The target is thiol peroxidase: MATVTLKGNPFETVGNLPKVGDKAPDFSVVKDDLSDLNLTDISGRIVLNIFPSIDTDTCAMSVRQFNQKATTLDNTTVVCISKDLPFALARFCGAEGLHKVEVGSAFRSSFGEDYGVTVKTGPLKGLLSRAVVVIDENGKVIYTEQVAETADEPDYDAALNALN

The starting minibinder is: SELDLSDRELAMAFLALAEEMDDDEAGILFAFLAASDDGEREAVRDAIREDRARARRAFDRMERHLRARGSPNAEIFRREVERIFAEADQ

Folding the sequences together gives this model.
């Protein structure tokens, strides 16, 4: 259980992110085209960009930032995950022209509980907290960030530097 | 009450509005939406008594946001706000 804030107001998650060195928990999310994206379908390295909703400026910025930065990554898949329905993710990606990242909806999966990021208390209950997880090509977690203030962007450089 | 203030629509609305609010306004709206027992609700009433205009500004932003989207929760939210203001005046 982690404590995080929104505009300084505290709330709690259902658990904690996997630890660096752990085998990444399995997941299945629904892509914007309604097909499944499973952890086992992804080869190479993985960056999970996790957030409450694409409908806010900070979340949208995180997707745009990772989409731009993904152009320089080798053997790496960025998956942006929220509880938005796939239709909302499709509209956002279509409108923004974002083709270097995958988007995934956790609306019907246990992703949030398995990664410990589901909000448990406060008015954001049920959404995903803001977090980043980097997974190497062997399925091992090599970087995590539970973003303390939900209105802040994640540390993009720290996440990508873990790939070096 | 007819309103479930932990409703997902209210969560999404609050998340969107937080960027437009100062910290004090966001704090009272957060507290109102989060209140789940009498003690937490009394804390909201106390915050209203301490600075009524700030509470009104925060709650009005949420109501306007819901109305702009045609949500039936806008009228329900307004009624719940008027109820807690009346409680704070007692």
């Amino acid at each position: 259980m982690a404590t995080v804030t929104l505009k300084g107001n505290p709330f709690e998650t259902v658990g904690n992110l996997p630890k660096v060195g752990d085998k990444a928990p399995d997941f299945s999310v629904v892509k914007d085209d309604l097909s499944d994206l499973n952890l086992t379908d992804i080869s190479g390295r993985i960056v999970l960009n996790i957030f409450p909703s694409i409908d806010t400026d900070t979340c949208a910025m995180s997707v745009r930032q990772f989409n731009q930065k993904a152009t320089t990554l080798d053997n790496t898949t960025v998956v942006c995950i929220s509880k938005d329905l796939p239709f909302a993710l499709a509209r956002f990606c279509g409108a923004e022209g974002l083709h270097k990242v995958e988007v995934g909806s956790a609306f019907r999966s246990s992703f949030g509980e398995d990664y410990g990021v589901t909000v448990k208390t406060g008015p954001l209950k049920g959404l995903l907290s803001r977090a980043v997880v980097v997974i190497d090509e062997n399925g091992k977690v090599i970087y995590t960030e539970q973003v303390a203030e939900t209105a802040d962007e994640p540390d993009y450089d720290a996440a990508l530097n873990a790939l070096n | 009450s007819e309103l479930d203030l932990s409703d997902r629509e209210l969560a999404m609305a609050f998340l969107a509005l937080a960027e437009e609010m100062d910290d004090d306004e966001a704090g009272i709206l957060f507290a109102f939406l989060a209140a789940s027992d009498d003690g937490e609700r009394e804390a909201v009433r106390d915050a209203i008594r301490e600075d009524r205009a700030r509470a009104r500004r925060a709650f009005d932003r949420m109501e306007r946001h819901l109305r702009a989207r045609g949500s039936p929760n806008a009228e329900i939210f307004r009624r719940e706000v008027e109820r807690i203001f009346a409680e704070a005046d007692q």

All structures and outcomes here come from prediction, not from measurement.

## Round 1: A11G and A26V

Binder Ala11, in helix 1, rests against target Leu124, and binder Ala26, in helix 2, against target Lys7. As long as A11G and A26V are included, the binder is predicted to far outbind the starting design. Gly11 only grazes the target, while Val26 keeps the lysine contact. Glycine may let the helix sit closer and valine may cover the lysine better, but this round cannot separate them. The variant becomes the working design.

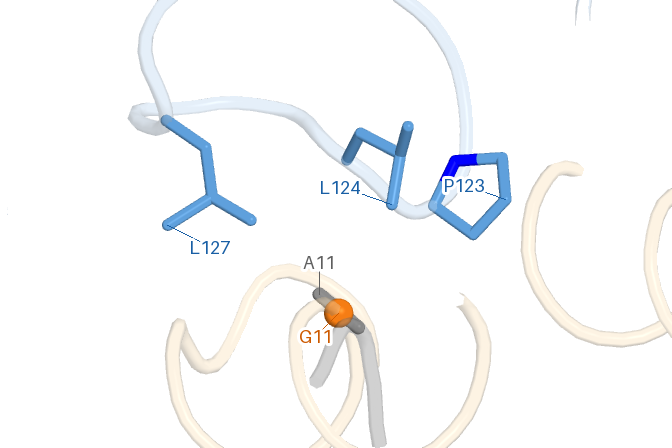
A11G beside target Pro123, Leu124 and Leu127, with the old side chain gray, the new residue orange and the target blue. The close-ups each come from a single predicted structure, whose polar contacts are dashed; the text counts only contacts that most of the models share.

## Round 2: R8Y and A34T

The binder's loop residue Arg8 contacts target Leu127, and its Ala34, in helix 2, skims target Gly122 and Pro123. R8Y and A34T, applied together, yield a much looser predicted binder and are dropped. Tyr8 keeps the leucine contact and Thr34 packs more fully, so the loss may reflect contacts that vanish elsewhere, at target Asp57 and Asp84.

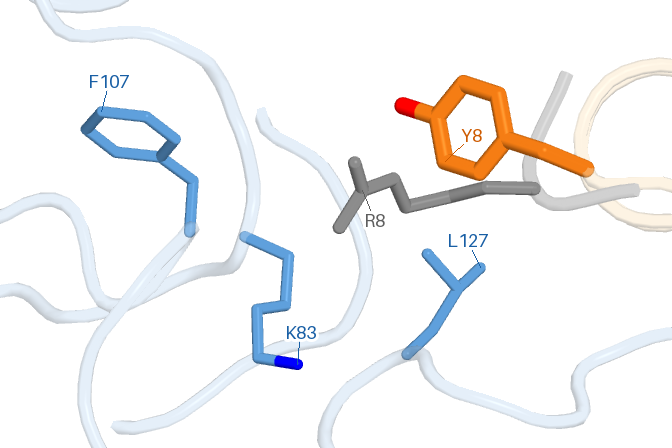
R8Y near target Lys83, Phe107 and Leu127.

## Round 3: L33F

Binder Leu33, in helix 2, lies against target Pro123. Carrying L33F, the binder forms a stronger modelled interaction than the working design does. Phe33 meets the same proline, and binder Arg8 and Met12 now reach target Lys83. An aromatic face probably suits the proline ring better. The swap is kept.

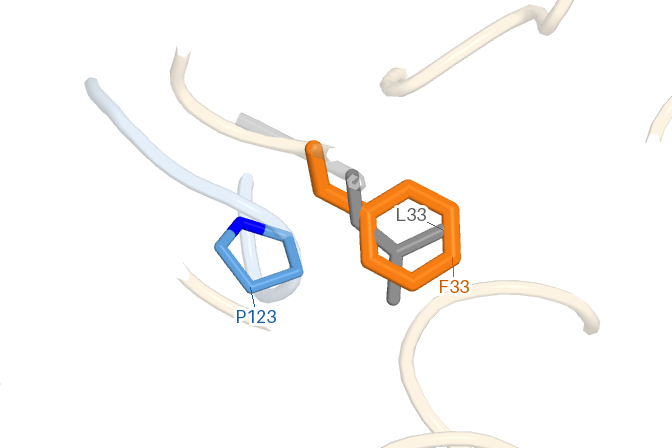
L33F beside target Pro123.

## Round 4: D23E and V26A

Binder Asp23 and Val26, both in helix 2, touch target Lys7. With D23E and V26A included, the binder is expected to fall far short of the working design. Ala26 still touches the lysine, but Glu23 only brushes it, suggesting a poorer fit around that side chain. Neither swap stays.

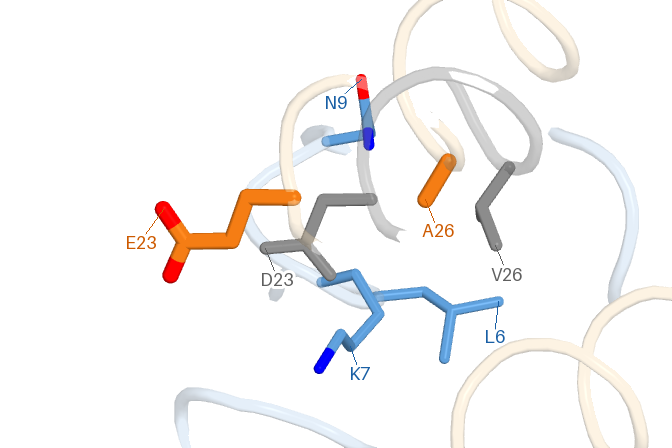
V26A and D23E near target Leu6, Lys7 and Asn9.

## Round 5: V26A

Here only binder Val26, against target Lys7, changes. V26A alone yields a much looser predicted binder and is discarded. Alanine makes only glancing contact with target Lys7 and Asn9, so valine's two extra methyl groups probably supply useful packing along the lysine's hydrocarbon stem.

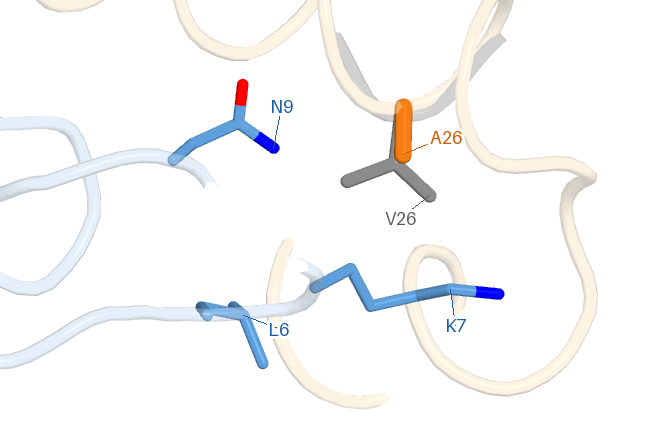
V26A near target Leu6, Lys7 and Asn9.

## Round 6: G11A and F14V

In binder helix 1, Gly11 grazes target Pro123, Leu124 and Leu127, while Phe14 spans target Leu6 and Pro123. Carrying G11A and F14V, the binder forms a far weaker computed interaction. Ala11 presses on the two nearby leucines, and Val14 trades target Leu6 for Leu124. Crowding at 11 or the missing ring at 14 could be responsible. Both are dropped.

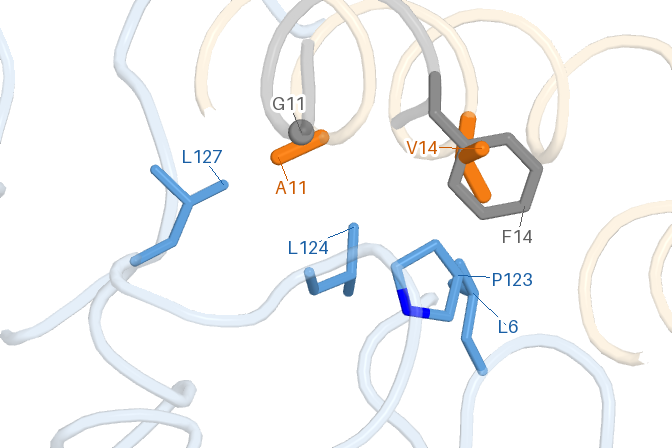
F14V and G11A among target Leu6, Pro123, Leu124 and Leu127.

## Round 7: L15S

Binder Leu15, in helix 1, nestles among target Leu6, Pro52, Thr56 and Leu124. As long as L15S is included, the binder is predicted to greatly underperform the working design. Serine scarcely reaches this mostly nonpolar pocket and probably leaves it unfilled. Leucine stays.

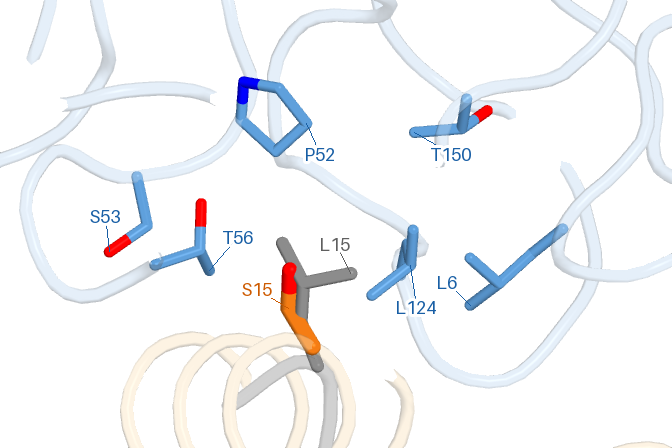
L15S among target Leu6, Pro52, Thr56 and Leu124.

## Round 8: M12R and E19L

In binder helix 1, Met12 touches target Ser53, Lys83, Asp84 and Leu127. Binder Glu19 hydrogen-bonds to target Thr56, Thr58 and the backbone of Asp57, close to that aspartate's negative charge. M12R and E19L, applied together, yield a tighter predicted binder, and both are kept.

Arg12 forms a salt bridge with target Asp84 and a hydrogen bond to the backbone of target Lys83. Leu19 gives up the hydrogen bonds and lies against target Thr56 and Ala151. Adding an attraction and removing a repulsion could each help, and their shares are unknown.

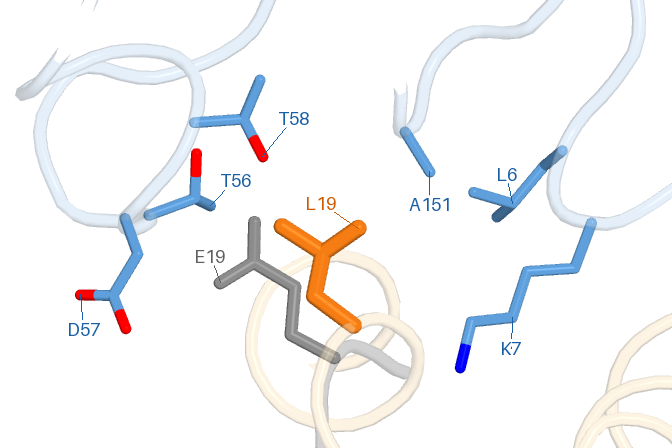
E19L near target Thr56, Asp57, Thr58 and Ala151.

## Round 9: A18M and F30Y

Binder Ala18, in helix 1, makes a backbone hydrogen bond to target Lys7. Binder Phe30, in helix 2, contacts target Asn9, Phe11 and Pro123. Carrying A18M and F30Y, the binder forms a much weaker modelled interaction. Met18 gains target Leu6, while Tyr30 bonds to the backbone of target Pro10 but leaves target Phe11. Accommodating the hydroxyl or the methionine may disturb the fit. Neither is kept.

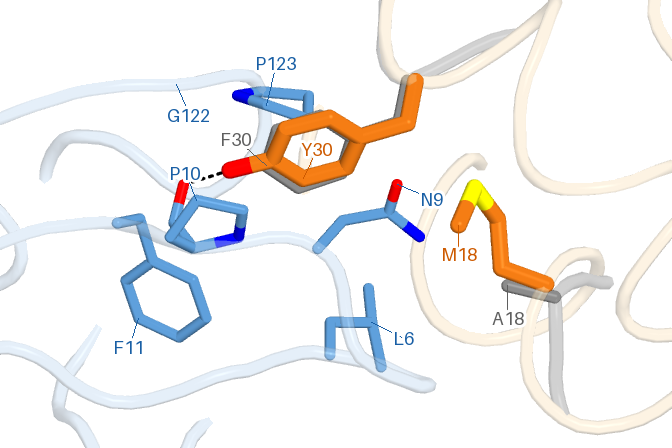
F30Y and A18M near target Leu6, Asn9, Pro10, Phe11 and Pro123.

## Round 10: F30W and F33L

Binder Phe30 and Phe33 share target Pro123. With F30W and F33L included, the binder is expected to trail the working design by a wide margin. Trp30 reaches more of the target and Leu33 retains the proline, but binder Asp23 and Val26 lose their packing against target Lys7. The larger ring may displace helix 2, and undoing round 3 probably costs too. Both phenylalanines stay.

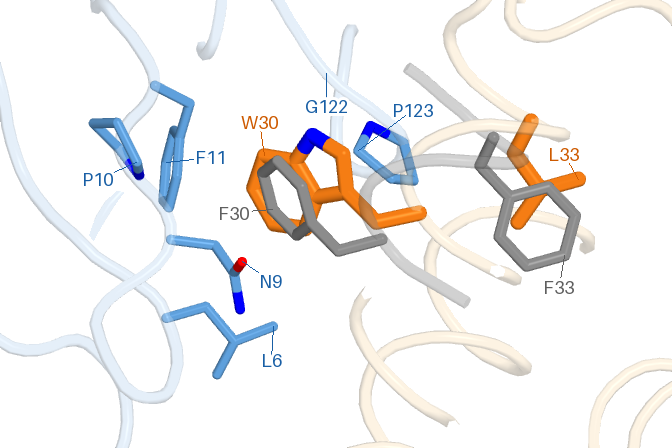
F30W and F33L near target Leu6, Asn9, Phe11 and Pro123.

## Round 11: G11I and R12H

Binder Gly11 skims target Leu124 and Leu127, and binder Arg12 pairs with target Asp84. G11I and R12H, applied to the working design, yield a looser predicted binder and are dropped. Ile11 contacts both leucines, and His12 hydrogen-bonds to target Ser53 but makes no salt bridge. Either the lost charge pair or the added bulk could explain the decline.

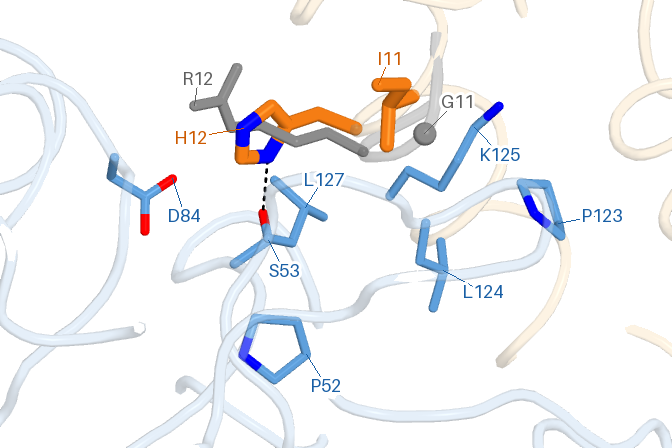
R12H and G11I near target Ser53, Asp84, Leu124 and Leu127.

## Round 12: F30L

Binder Phe30 sits among target Asn9, Phe11 and Pro123. Carrying F30L, the binder forms a far weaker predicted interaction. The variant cannot be placed reliably, so its contacts are unknown, but leucine plausibly lacks the broad, flat face this patch suits. Phe30 stays.

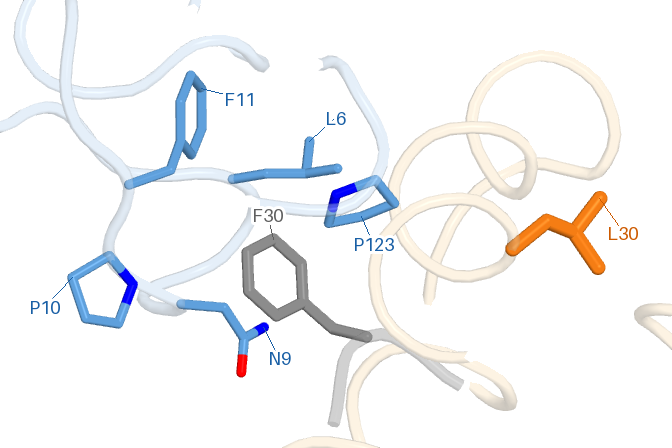
F30L, overlaid on the earlier pose, near target Asn9, Phe11 and Pro123.

## Round 13: F14Y and L15P

Binder Phe14 and Leu15 together cover target Leu6, Pro52, Thr56, Pro123 and Leu124. As long as F14Y and L15P are included, the binder is predicted to fall far behind the working design. No trustworthy pose emerges. Proline probably disrupts helix 1, though tyrosine may contribute. Both are discarded.

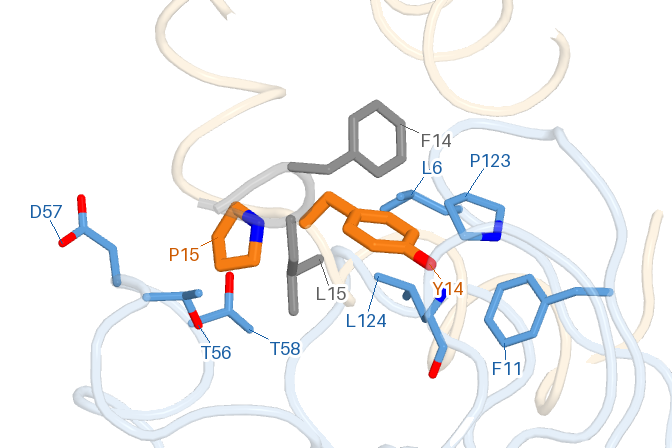
L15P and F14Y, overlaid on the earlier pose, near target Leu6, Thr56 and Pro123.

## Round 14: L5F

Binder Leu5, in a loop, lightly touches target Gly122 and Lys125. L5F yields a much looser computed binder and is dropped. Its placement is uncertain, and the sparse original contacts do not explain the loss.

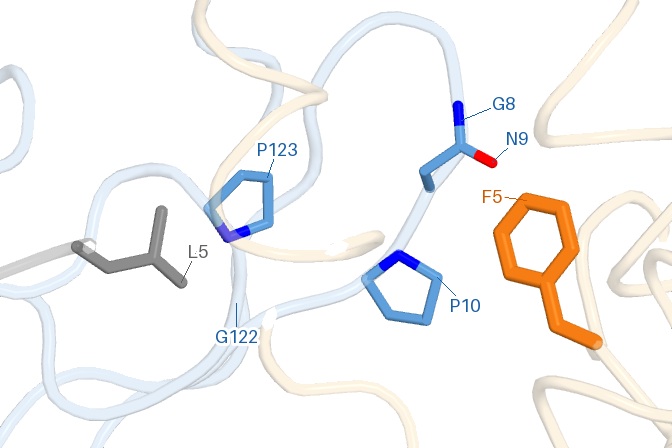
L5F, overlaid on the earlier pose, near target Asn9, Pro10 and Gly122.

## Round 15: A18L and A34L

Binder Ala18 bonds through its backbone to target Lys7, and binder Ala34 brushes target Gly122 and Pro123. Carrying A18L and A34L, the binder forms a far weaker modelled interaction, with no dependable pose. One or both sites may lack room for leucine. The alanines stay.

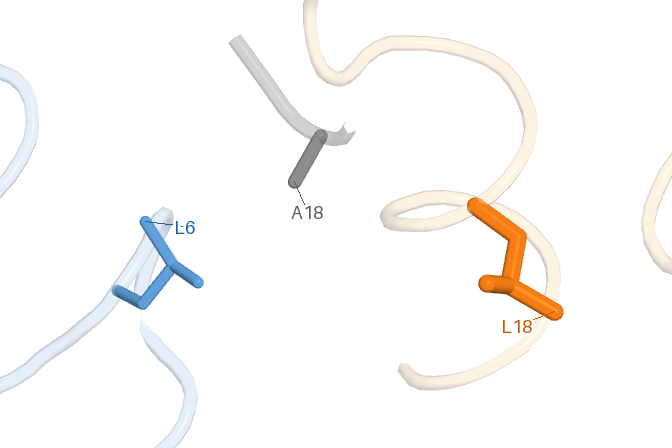
A18L, overlaid on the earlier pose, beside target Leu6.

## Round 16: R12E

Binder Arg12 engages target Asp84 and the backbone of target Lys83. With R12E included, the binder is expected to greatly underperform the working design. The new geometry is unresolved, but glutamate would probably repel the aspartate that arginine attracts. Arginine stays.

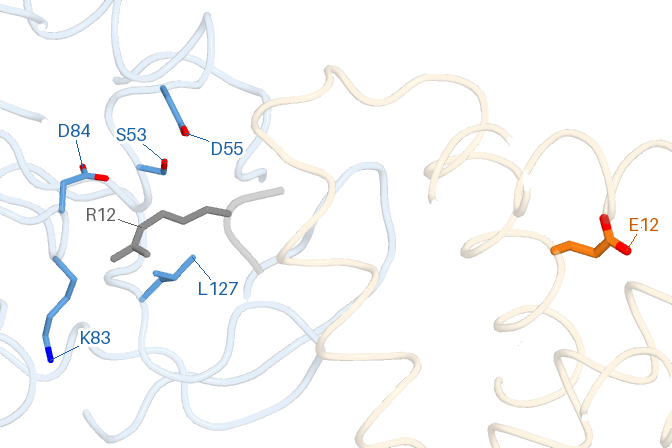
R12E, overlaid on the earlier pose, near target Asp55, Lys83 and Asp84.

## Round 17: F14D

Binder Phe14 bridges target Leu6 and Pro123. F14D, applied to this binder, yields far looser predicted binding and is dropped. No reliable pose is found, but a small charged group would likely shed water at a cost and gain little from these nonpolar neighbours.

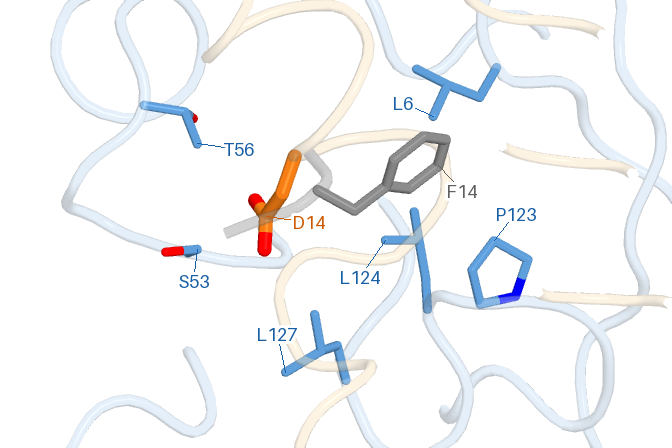
F14D, overlaid on the earlier pose, near target Leu6, Pro123 and Leu124.

## Round 18: A16S and R69L

Binder Ala16, in helix 1, grazes target Asp55 and Thr56, and binder Arg69, in helix 4, forms a salt bridge with that aspartate. Carrying A16S and R69L, the binder forms a predicted interaction that roughly matches the working design's. Ser16 remains peripheral and Leu69 has no lasting target contact, so the bridge seems dispensable unless serine compensates. Neither swap is adopted.

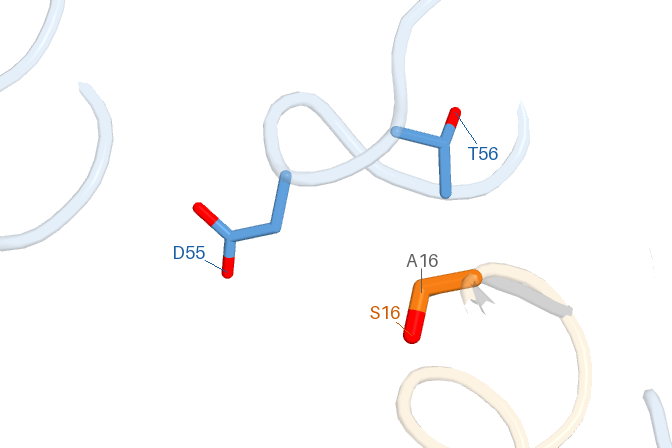
A16S beside target Asp55 and Thr56.

## The resulting design

The best design carries A11G, M12R, E19L, A26V and L33F, and is predicted to bind far better than the start: SELDLSDRELGRAFLALALEMDDDEVGILFAFFAASDDGEREAVRDAIREDRARARRAFDRMERHLRARGSPNAEIFRREVERIFAEADQ

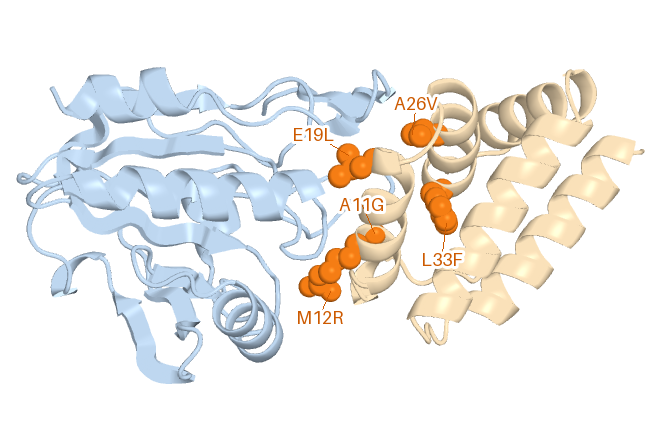
The final complex, with the target pale blue, the binder pale orange and side chains changed from the start as orange spheres.

The predictions favor a nonpolar centre on the binder: Phe14 and Leu15 over target Leu6 and its neighbours, Phe30 and Phe33 around target Pro123, and valine rather than alanine at 26, beside Asp23, against target Lys7. They also favor arginine at 12, facing target Asp84. Glycine at 11, leucine at 19 and alanine at 18 and 34 suit the models, though the evidence comes only from paired swaps.

They disfavor small polar residues at binder positions 14 and 15, negative charge at 12, phenylalanine at 5 and replacement of Phe30. Extra contacts alone do not ensure tighter predicted binding, and the models prefer side chains that fit their own patch while leaving neighbouring contacts intact.